User: The target is the DEK C-terminal domain-containing protein from Trichonephila.

Target sequence: MYKNALKEDLIRVVEELDGTVESSDTVAKLKTKIEKSSTFESDADFVKTLIKNYIDERVSRNERQATLEKQKIELAKLQLAQLEK

Starting nanobody: EVQLVESGGGLVKPGGSLRLSCAASGFTFRYYAMAWFRQAPGKEREFVSAILMLRSIDYARSVKGRFTISRDNAKNSLYLQMNSLRAEDTAVYYCAARSHFYGDGEVEEFDYWGQGTLVTVSS

Predicted complex (target, then binder):
Amino acid sequence: MYKNALKEDLIRVVEELDGTVESSDTVAKLKTKIEKSSTFESDADFVKTLIKNYIDERVSRNERQATLEKQKIELAKLQLAQLEK
Amino acid sequence: EVQLVESGGGLVKPGGSLRLSCAASGFTFRYYAMAWFRQAPGKEREFVSAILMLRSIDYARSVKGRFTISRDNAKNSLYLQMNSLRAEDTAVYYCAARSHFYGDGEVEEFDYWGQGTLVTVSS
Repeated sequence: MYKNALKEDLIRVVEELDGTVESSDTVAKLKTKIEKSSTFESDADFVKTLIKNYIDERVSRNERQATLEKQKIELAKLQLAQLEK
Repeated sequence: EVQLVESGGGLVKPGGSLRLSCAASGFTFRYYAMAWFRQAPGKEREFVSAILMLRSIDYARSVKGRFTISRDNAKNSLYLQMNSLRAEDTAVYYCAARSHFYGDGEVEEFDYWGQGTLVTVSS
């Protein structure tokens, strides 16, 4: 259930589950907080879906940022080509 | 068949309160991010508030501190408590659902919509 999860994702999941996140928390500690939550004990599939959704959100956000950066580079290339005419 | 049915709209004086409800059926409610949008006459539909699967919440700046979104996954229901109502809050309020968290919460990102409930804030 943690495949491709980063610490950022686990922090967001713990906060969603109304857990306390401390600055010293390790990845292992965050996983323990998730797995000991009452929500996980009553509905583990709900928590797995929550983790997946935060991972997917981060991946999608990063892809949008990469696309915007490529578009800025292409615009700059077109502007440079215009100046060289 | 997916249904989102809003209720609780009505006429209220400025400074008053209303509580909107949205009853959901036909999909696994607890897996969906939920939102309220509103549309005033002659304007585009605008974001009001969203709540993710459990408790992560966002508000439009114009309503923050006055409106409270909540959900009850056991009852398949979404709520909006509206306090300190103003004339500019007059609109049709829509319940909406999406199965993912990504995007900026634009209208196009939502899979399911209710038919709306009218809120009128007038003297």

Reply: All structures and effects described here are computed predictions, with no experimental measurement behind them.

User: With each chain numbered sequentially, the first round is p.Tyr102Trp in the binder's CDR3. What happens?

Reply: Tyr102 rests against Glu57 and Ser60 on a target helix. With tryptophan, predicted binding is reduced, so the starting design remains the baseline. Trp102 meets the same residues, suggesting that the larger ring adds bulk without finding a new partner.

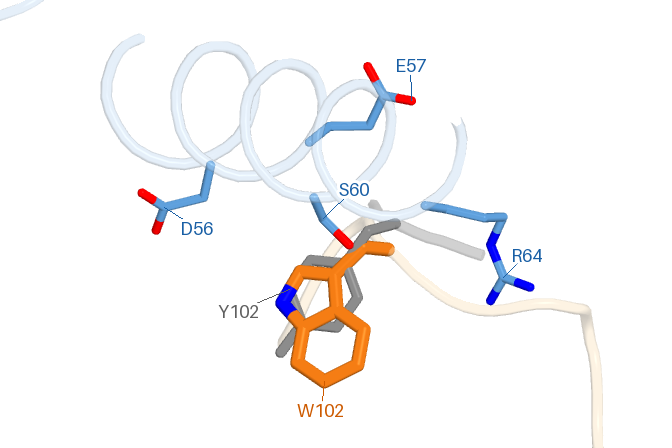
The p.Tyr102Trp edit, with the old side chain gray, the new one orange, and target Asp56, Glu57, Ser60 and Arg64 blue. Each close-up shows one of several predicted models, with close polar atoms joined by dashes; the text follows the consensus of the predictions, so the two can differ.

User: What about p.Phe101Leu/p.Tyr102Gly?

Reply: Phe101 lies against target Leu50, Asn53, Tyr54 and Glu57, while Tyr102 covers Glu57 and Ser60. Predicted binding is greatly reduced, and the binder has no reliable placement. Losing both rings probably strips away much of the packing along this helix, though neither edit can be singled out.

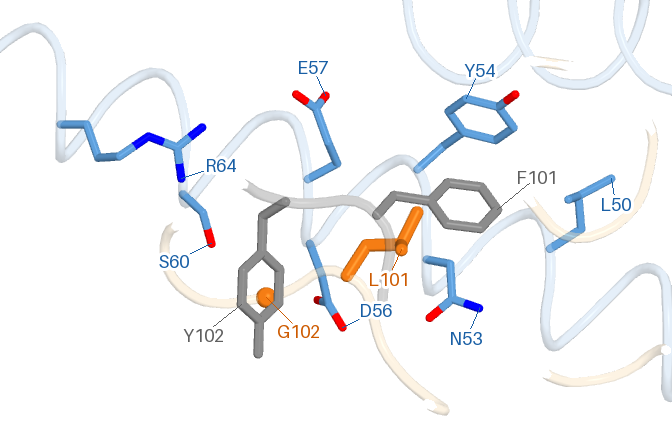
The p.Phe101Leu/p.Tyr102Gly edits beside target Leu50, Asn53, Tyr54, Glu57 and Ser60.

User: How does p.Arg55Leu in CDR2 fare?

Reply: Arg55 forms a salt bridge with Asp18 in a target loop and hydrogen bonds with target Glu16, packing against both. The edit sharply reduces predicted binding and leaves the new contacts uncertain. A likely reason is that leucine offers neither charge nor side-chain hydrogen bonds to this acidic patch.

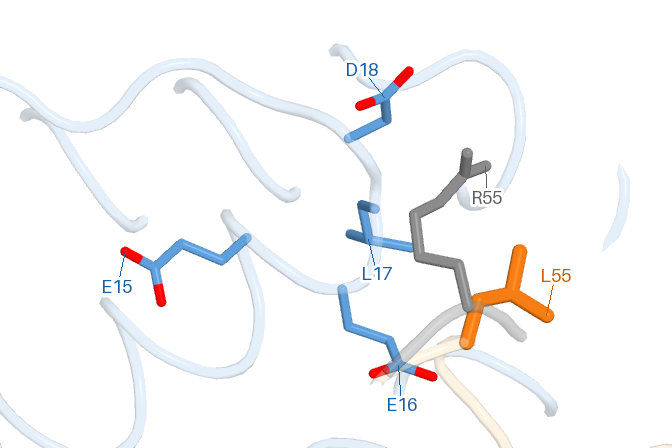
The p.Arg55Leu variant laid onto the baseline pose, near target Glu15, Glu16, Leu17 and Asp18.

User: And p.Met53Ala/p.Leu54Phe?

Reply: Met53 nestles against target Phe46, Thr49 and Leu50. Binder Leu54 touches target Glu16, Leu17 and Phe46, and its backbone hydrogen bonds to Glu16. Predicted binding is strongly reduced, with no dependable model of the complex. Alanine may leave a hydrophobic gap, phenylalanine may crowd its site, or both.

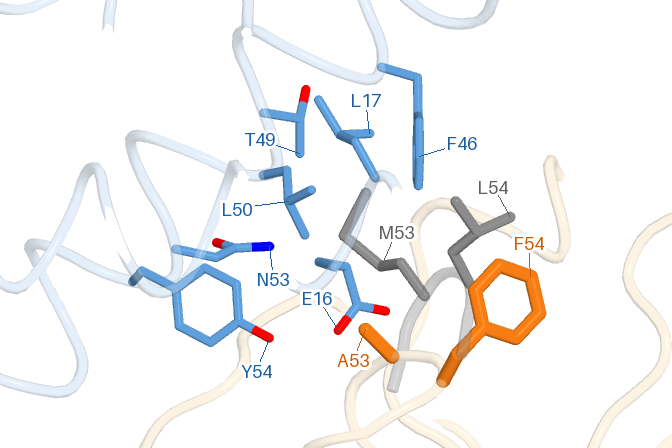
The p.Met53Ala/p.Leu54Phe edits among target Glu16, Leu17, Phe46, Thr49 and Leu50.

User: The next round is p.Tyr31Glu/p.Asp104Tyr.

Reply: Tyr31 in CDR1 leans on target Phe46 and Thr49, whereas Asp104 in CDR3 only grazes target Arg64. Together the edits reduce predicted binding, and where the binder sits becomes unclear. Glutamate is plausibly a poor substitute for a ring next to Phe46, but Tyr104 could also contribute.

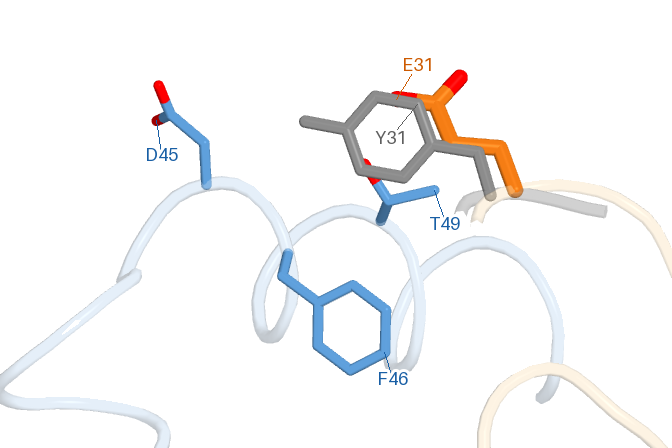
The p.Tyr31Glu edit beside target Asp45, Phe46 and Thr49.

User: What does p.Leu54Pro do?

Reply: It replaces the leucine that contacts target Leu17 and Phe46 and bonds through its backbone to Glu16. Predicted binding is greatly reduced, and no trustworthy contacts emerge. Proline lacks a backbone amide hydrogen and restricts the loop's shape, so it may disrupt both the bond and the packing.

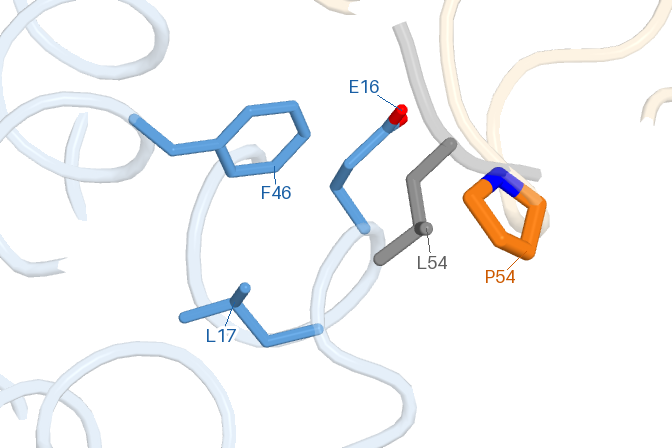
The p.Leu54Pro variant superimposed on the baseline pose, with target Glu16, Leu17 and Phe46.

User: What follows from p.Arg30Ile/p.Ser56Lys?

Reply: Arg30 in CDR1 makes a salt bridge to target Asp43 and lies against Phe46. Ser56 in CDR2 hydrogen bonds to target Glu16 and Tyr54. Here predicted binding is much reduced, with the binder's position unresolved. Isoleucine cannot keep the salt bridge, and lysine may be too long for the serine's space; either could account for the loss.

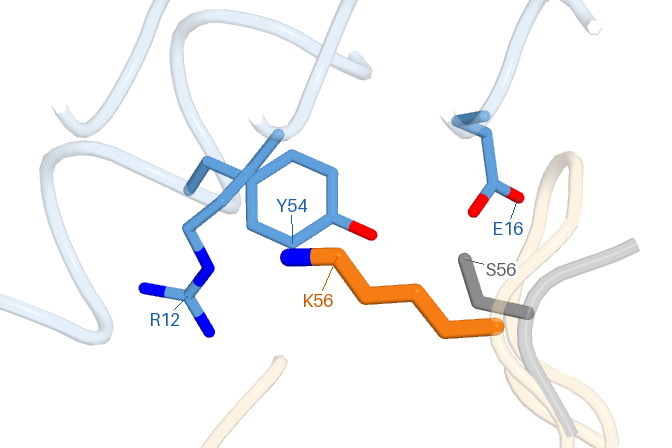
The p.Ser56Lys edit overlaid on the baseline pose, near target Arg12, Glu16 and Tyr54.

User: How about p.Met53Val/p.His100Arg?

Reply: Met53 covers target Phe46, Thr49 and Leu50, while His100 in CDR3 has no consistent target partner. The pair sharply reduces predicted binding and yields no convincing arrangement. Valine, like alanine earlier, may lack methionine's reach, although both come with a second edit that could be responsible.

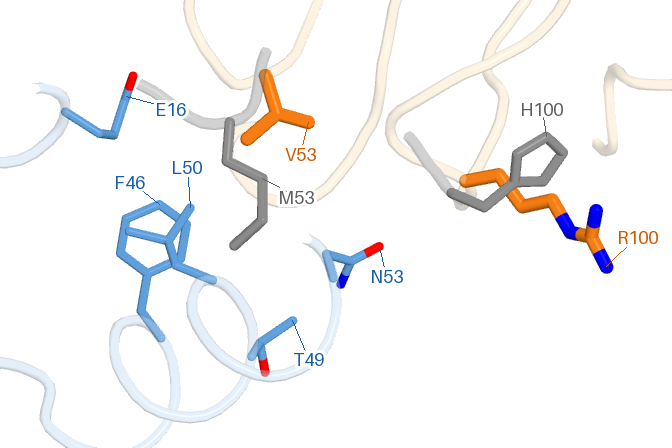
The p.Met53Val/p.His100Arg edits with target Glu16, Phe46, Thr49, Leu50 and Asn53.

User: What happens with p.Asp104Ile?

Reply: Asp104 makes only glancing contact with target Arg64. Predicted binding is improved, and this variant becomes the baseline. Ile104 has no stable target contact itself, but binder Tyr102 now also packs against target Arg61 and Arg64. The benefit therefore seems indirect, perhaps from a change in how CDR3 settles against the helix.

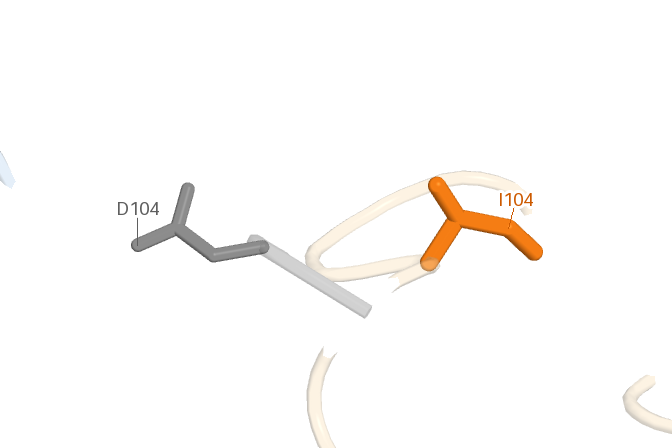
The p.Asp104Ile edit, with the old binder laid onto the new pose and no target residue near enough to draw.

User: On that baseline, what does p.Leu54Lys do?

Reply: Leu54 sits against target Glu16, Leu17 and Phe46, with its backbone bond to Glu16. With lysine, predicted binding is greatly reduced and the contacts cannot be assigned. Despite the acidic residue nearby, a charged side chain probably suits the hydrophobic surface of Leu17 and Phe46 poorly.

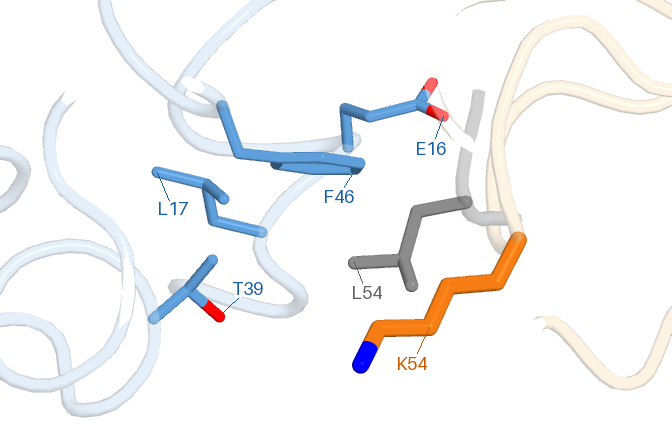
The p.Leu54Lys variant placed on the baseline pose, with target Glu16, Leu17, Thr39 and Phe46.

User: And the round with p.Leu52Ile/p.Arg55Gly?

Reply: Leu52 in CDR2 touches target Tyr54, and Arg55 engages target Glu16 and Asp18. Predicted binding is strongly reduced, without a credible bound structure. Glycine gives up the salt bridge and may loosen the loop. That fits the result for leucine at position 55, while the effect of Ile52 stays unknown.

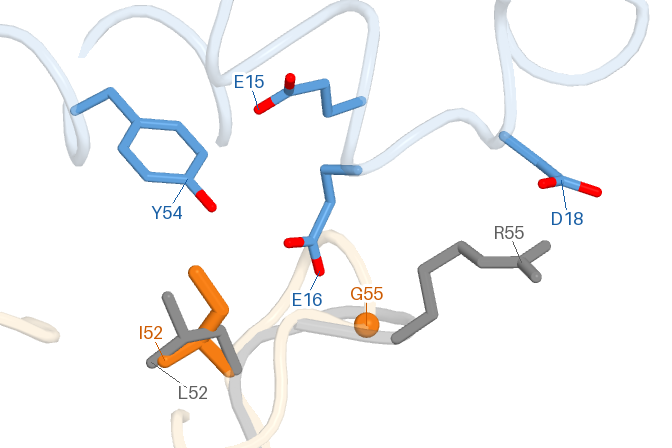
The p.Leu52Ile/p.Arg55Gly variant laid onto the baseline pose, beside target Glu15, Glu16, Asp18 and Tyr54.

User: What comes of p.Arg98Lys/p.Tyr102Arg?

Reply: Arg98 in CDR3 has no regular contact with the target. Tyr102 lies along target Glu57, Ser60, Arg61 and Arg64, hydrogen bonding to the last. The edits improve predicted binding, and both enter the baseline.

Arg102 forms a salt bridge with target Asp56 and still touches Ser60. Lys98 finds no steady partner, and binder Tyr31 loses its contact with target Thr49. The new charge pair may outweigh the lost packing, but its contribution cannot be separated from that of Lys98.

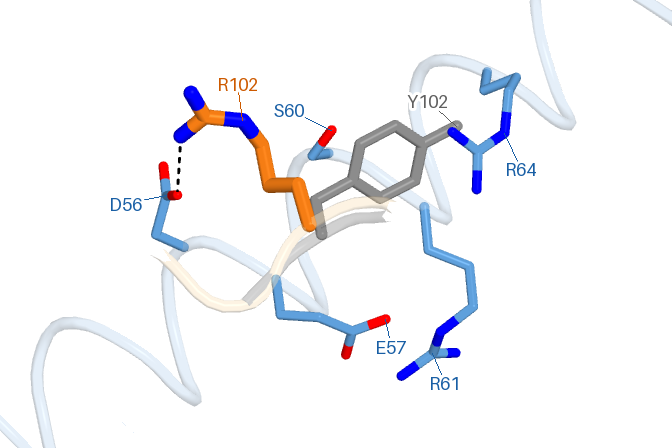
The p.Tyr102Arg edit beside target Asp56, Glu57, Ser60, Arg61 and Arg64.

User: Next is p.Leu54Asp/p.Phe101Leu.

Reply: In this baseline, Leu54 contacts target Glu16 and Leu17, and Phe101 spans target Leu50, Asn53, Tyr54 and Glu57. Predicted binding is sharply reduced, leaving the interface undefined. Aspartate may be repelled by Glu16, and leucine probably covers less of the helix than the ring does. Their shares of the loss are unknown.

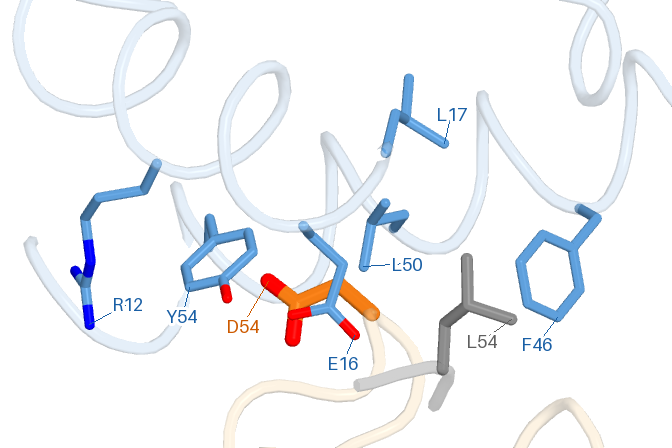
The p.Leu54Asp edit overlaid on the baseline pose, with target Arg12, Glu16, Leu17, Phe46, Leu50 and Tyr54.

User: How does p.Arg55Phe/p.Arg102Gly compare?

Reply: Both arginines make salt bridges, Arg55 to target Asp18 and Arg102 to target Asp56. Replacing them greatly reduces predicted binding, and the binder cannot be placed with confidence. Neither new residue can pair with an acid, which is a plausible cause and agrees with the other replacements of Arg55.

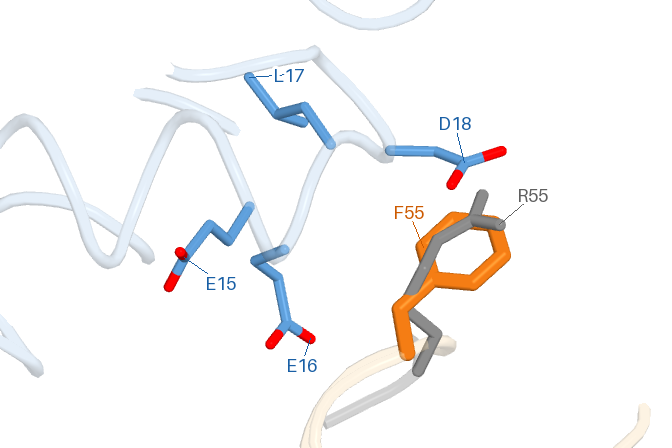
The p.Arg55Phe edit superimposed on the baseline pose, near target Glu15, Glu16, Leu17 and Asp18.

User: What about p.Arg102Phe/p.Phe110Tyr?

Reply: Arg102 pairs with target Asp56 and touches Ser60, while Phe110 in CDR3 makes no lasting target contact. Predicted binding is improved, so the baseline takes both edits.

Phe102 packs against target Ser60, Arg61 and Arg64, and Tyr110 has no consistent partner. Elsewhere, binder Glu106 and Glu109 gain salt bridges to target Arg64, and binder Tyr31 regains target Thr49. The edits may together seat CDR3 in a way that more than repays the lost bridge to Asp56.

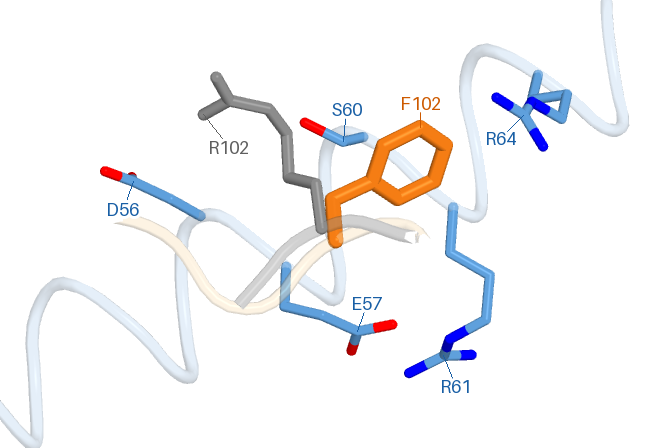
The p.Arg102Phe edit with target Asp56, Glu57, Ser60, Arg61 and Arg64.

User: And p.Arg30Ile/p.Glu106Thr?

Reply: Arg30 pairs with target Asp43 and rests on Phe46, while Glu106 pairs with target Arg64. Predicted binding is greatly reduced, with no reliable view of the new contacts. Removing salt bridges from both CDR1 and CDR3 probably explains it, though neither edit is examined alone.

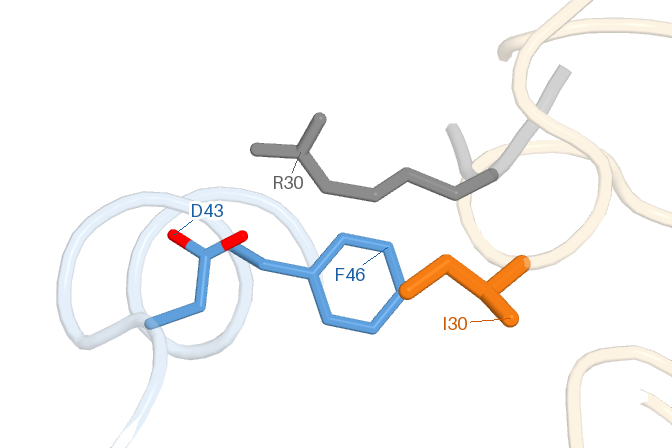
The p.Arg30Ile edit beside target Asp43 and Phe46.

User: Which design ranks highest overall?

Reply: It is the baseline carrying p.Arg98Lys/p.Tyr102Phe/p.Asp104Ile/p.Phe110Tyr relative to the start. Its predicted binding is greatly improved over the starting nanobody, and its interface is modelled with confidence.

Final sequence: EVQLVESGGGLVKPGGSLRLSCAASGFTFRYYAMAWFRQAPGKEREFVSAILMLRSIDYARSVKGRFTISRDNAKNSLYLQMNSLRAEDTAVYYCAAKSHFFGIGEVEEYDYWGQGTLVTVSS

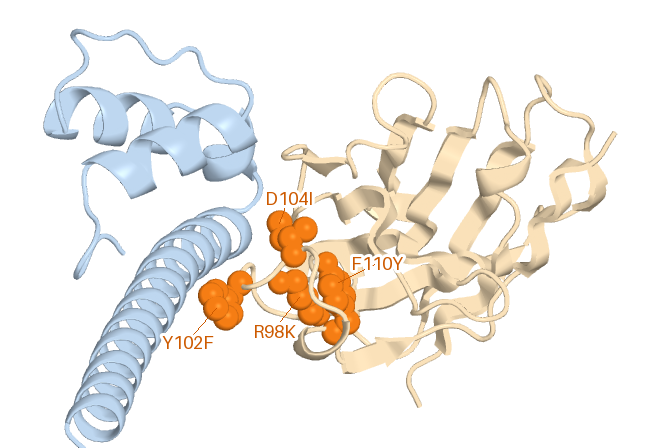
The whole final complex, with the target pale blue, the binder pale orange, and side chains that differ from the start as orange spheres.

User: What does this target want from a binder?

Reply: The predictions favor a hydrophobic center flanked by salt bridges. At the center, binder Tyr31, Leu52, Met53, Leu54 and Phe101 cover target Leu17, Phe46, Thr49, Leu50 and Tyr54. Around it, binder Arg30 pairs with target Asp43, Arg55 with Asp18, and Glu106 and Glu109 with Arg64. The backbone of binder residues 54 to 56 holds target Glu16 through hydrogen bonds.

Single edits give the clearest support for keeping leucine at 54 and arginine at 55, and for isoleucine over aspartate at 104, which appears to act indirectly. Paired edits suggest, less firmly, keeping arginine at 30, rings at 31 and 101, a long hydrophobic side chain at 53, a small residue at 56 and an acid at 106. Position 102 accepts different chemistries, with phenylalanine in the highest-ranked design alongside Lys98 and Tyr110.

The predictions argue against proline or a charge at 54, an uncharged residue at 55, and tryptophan at 102. Shortening Met53 or Phe101, or putting glycine at 102, also looks unfavorable, though those edits appear only in combinations.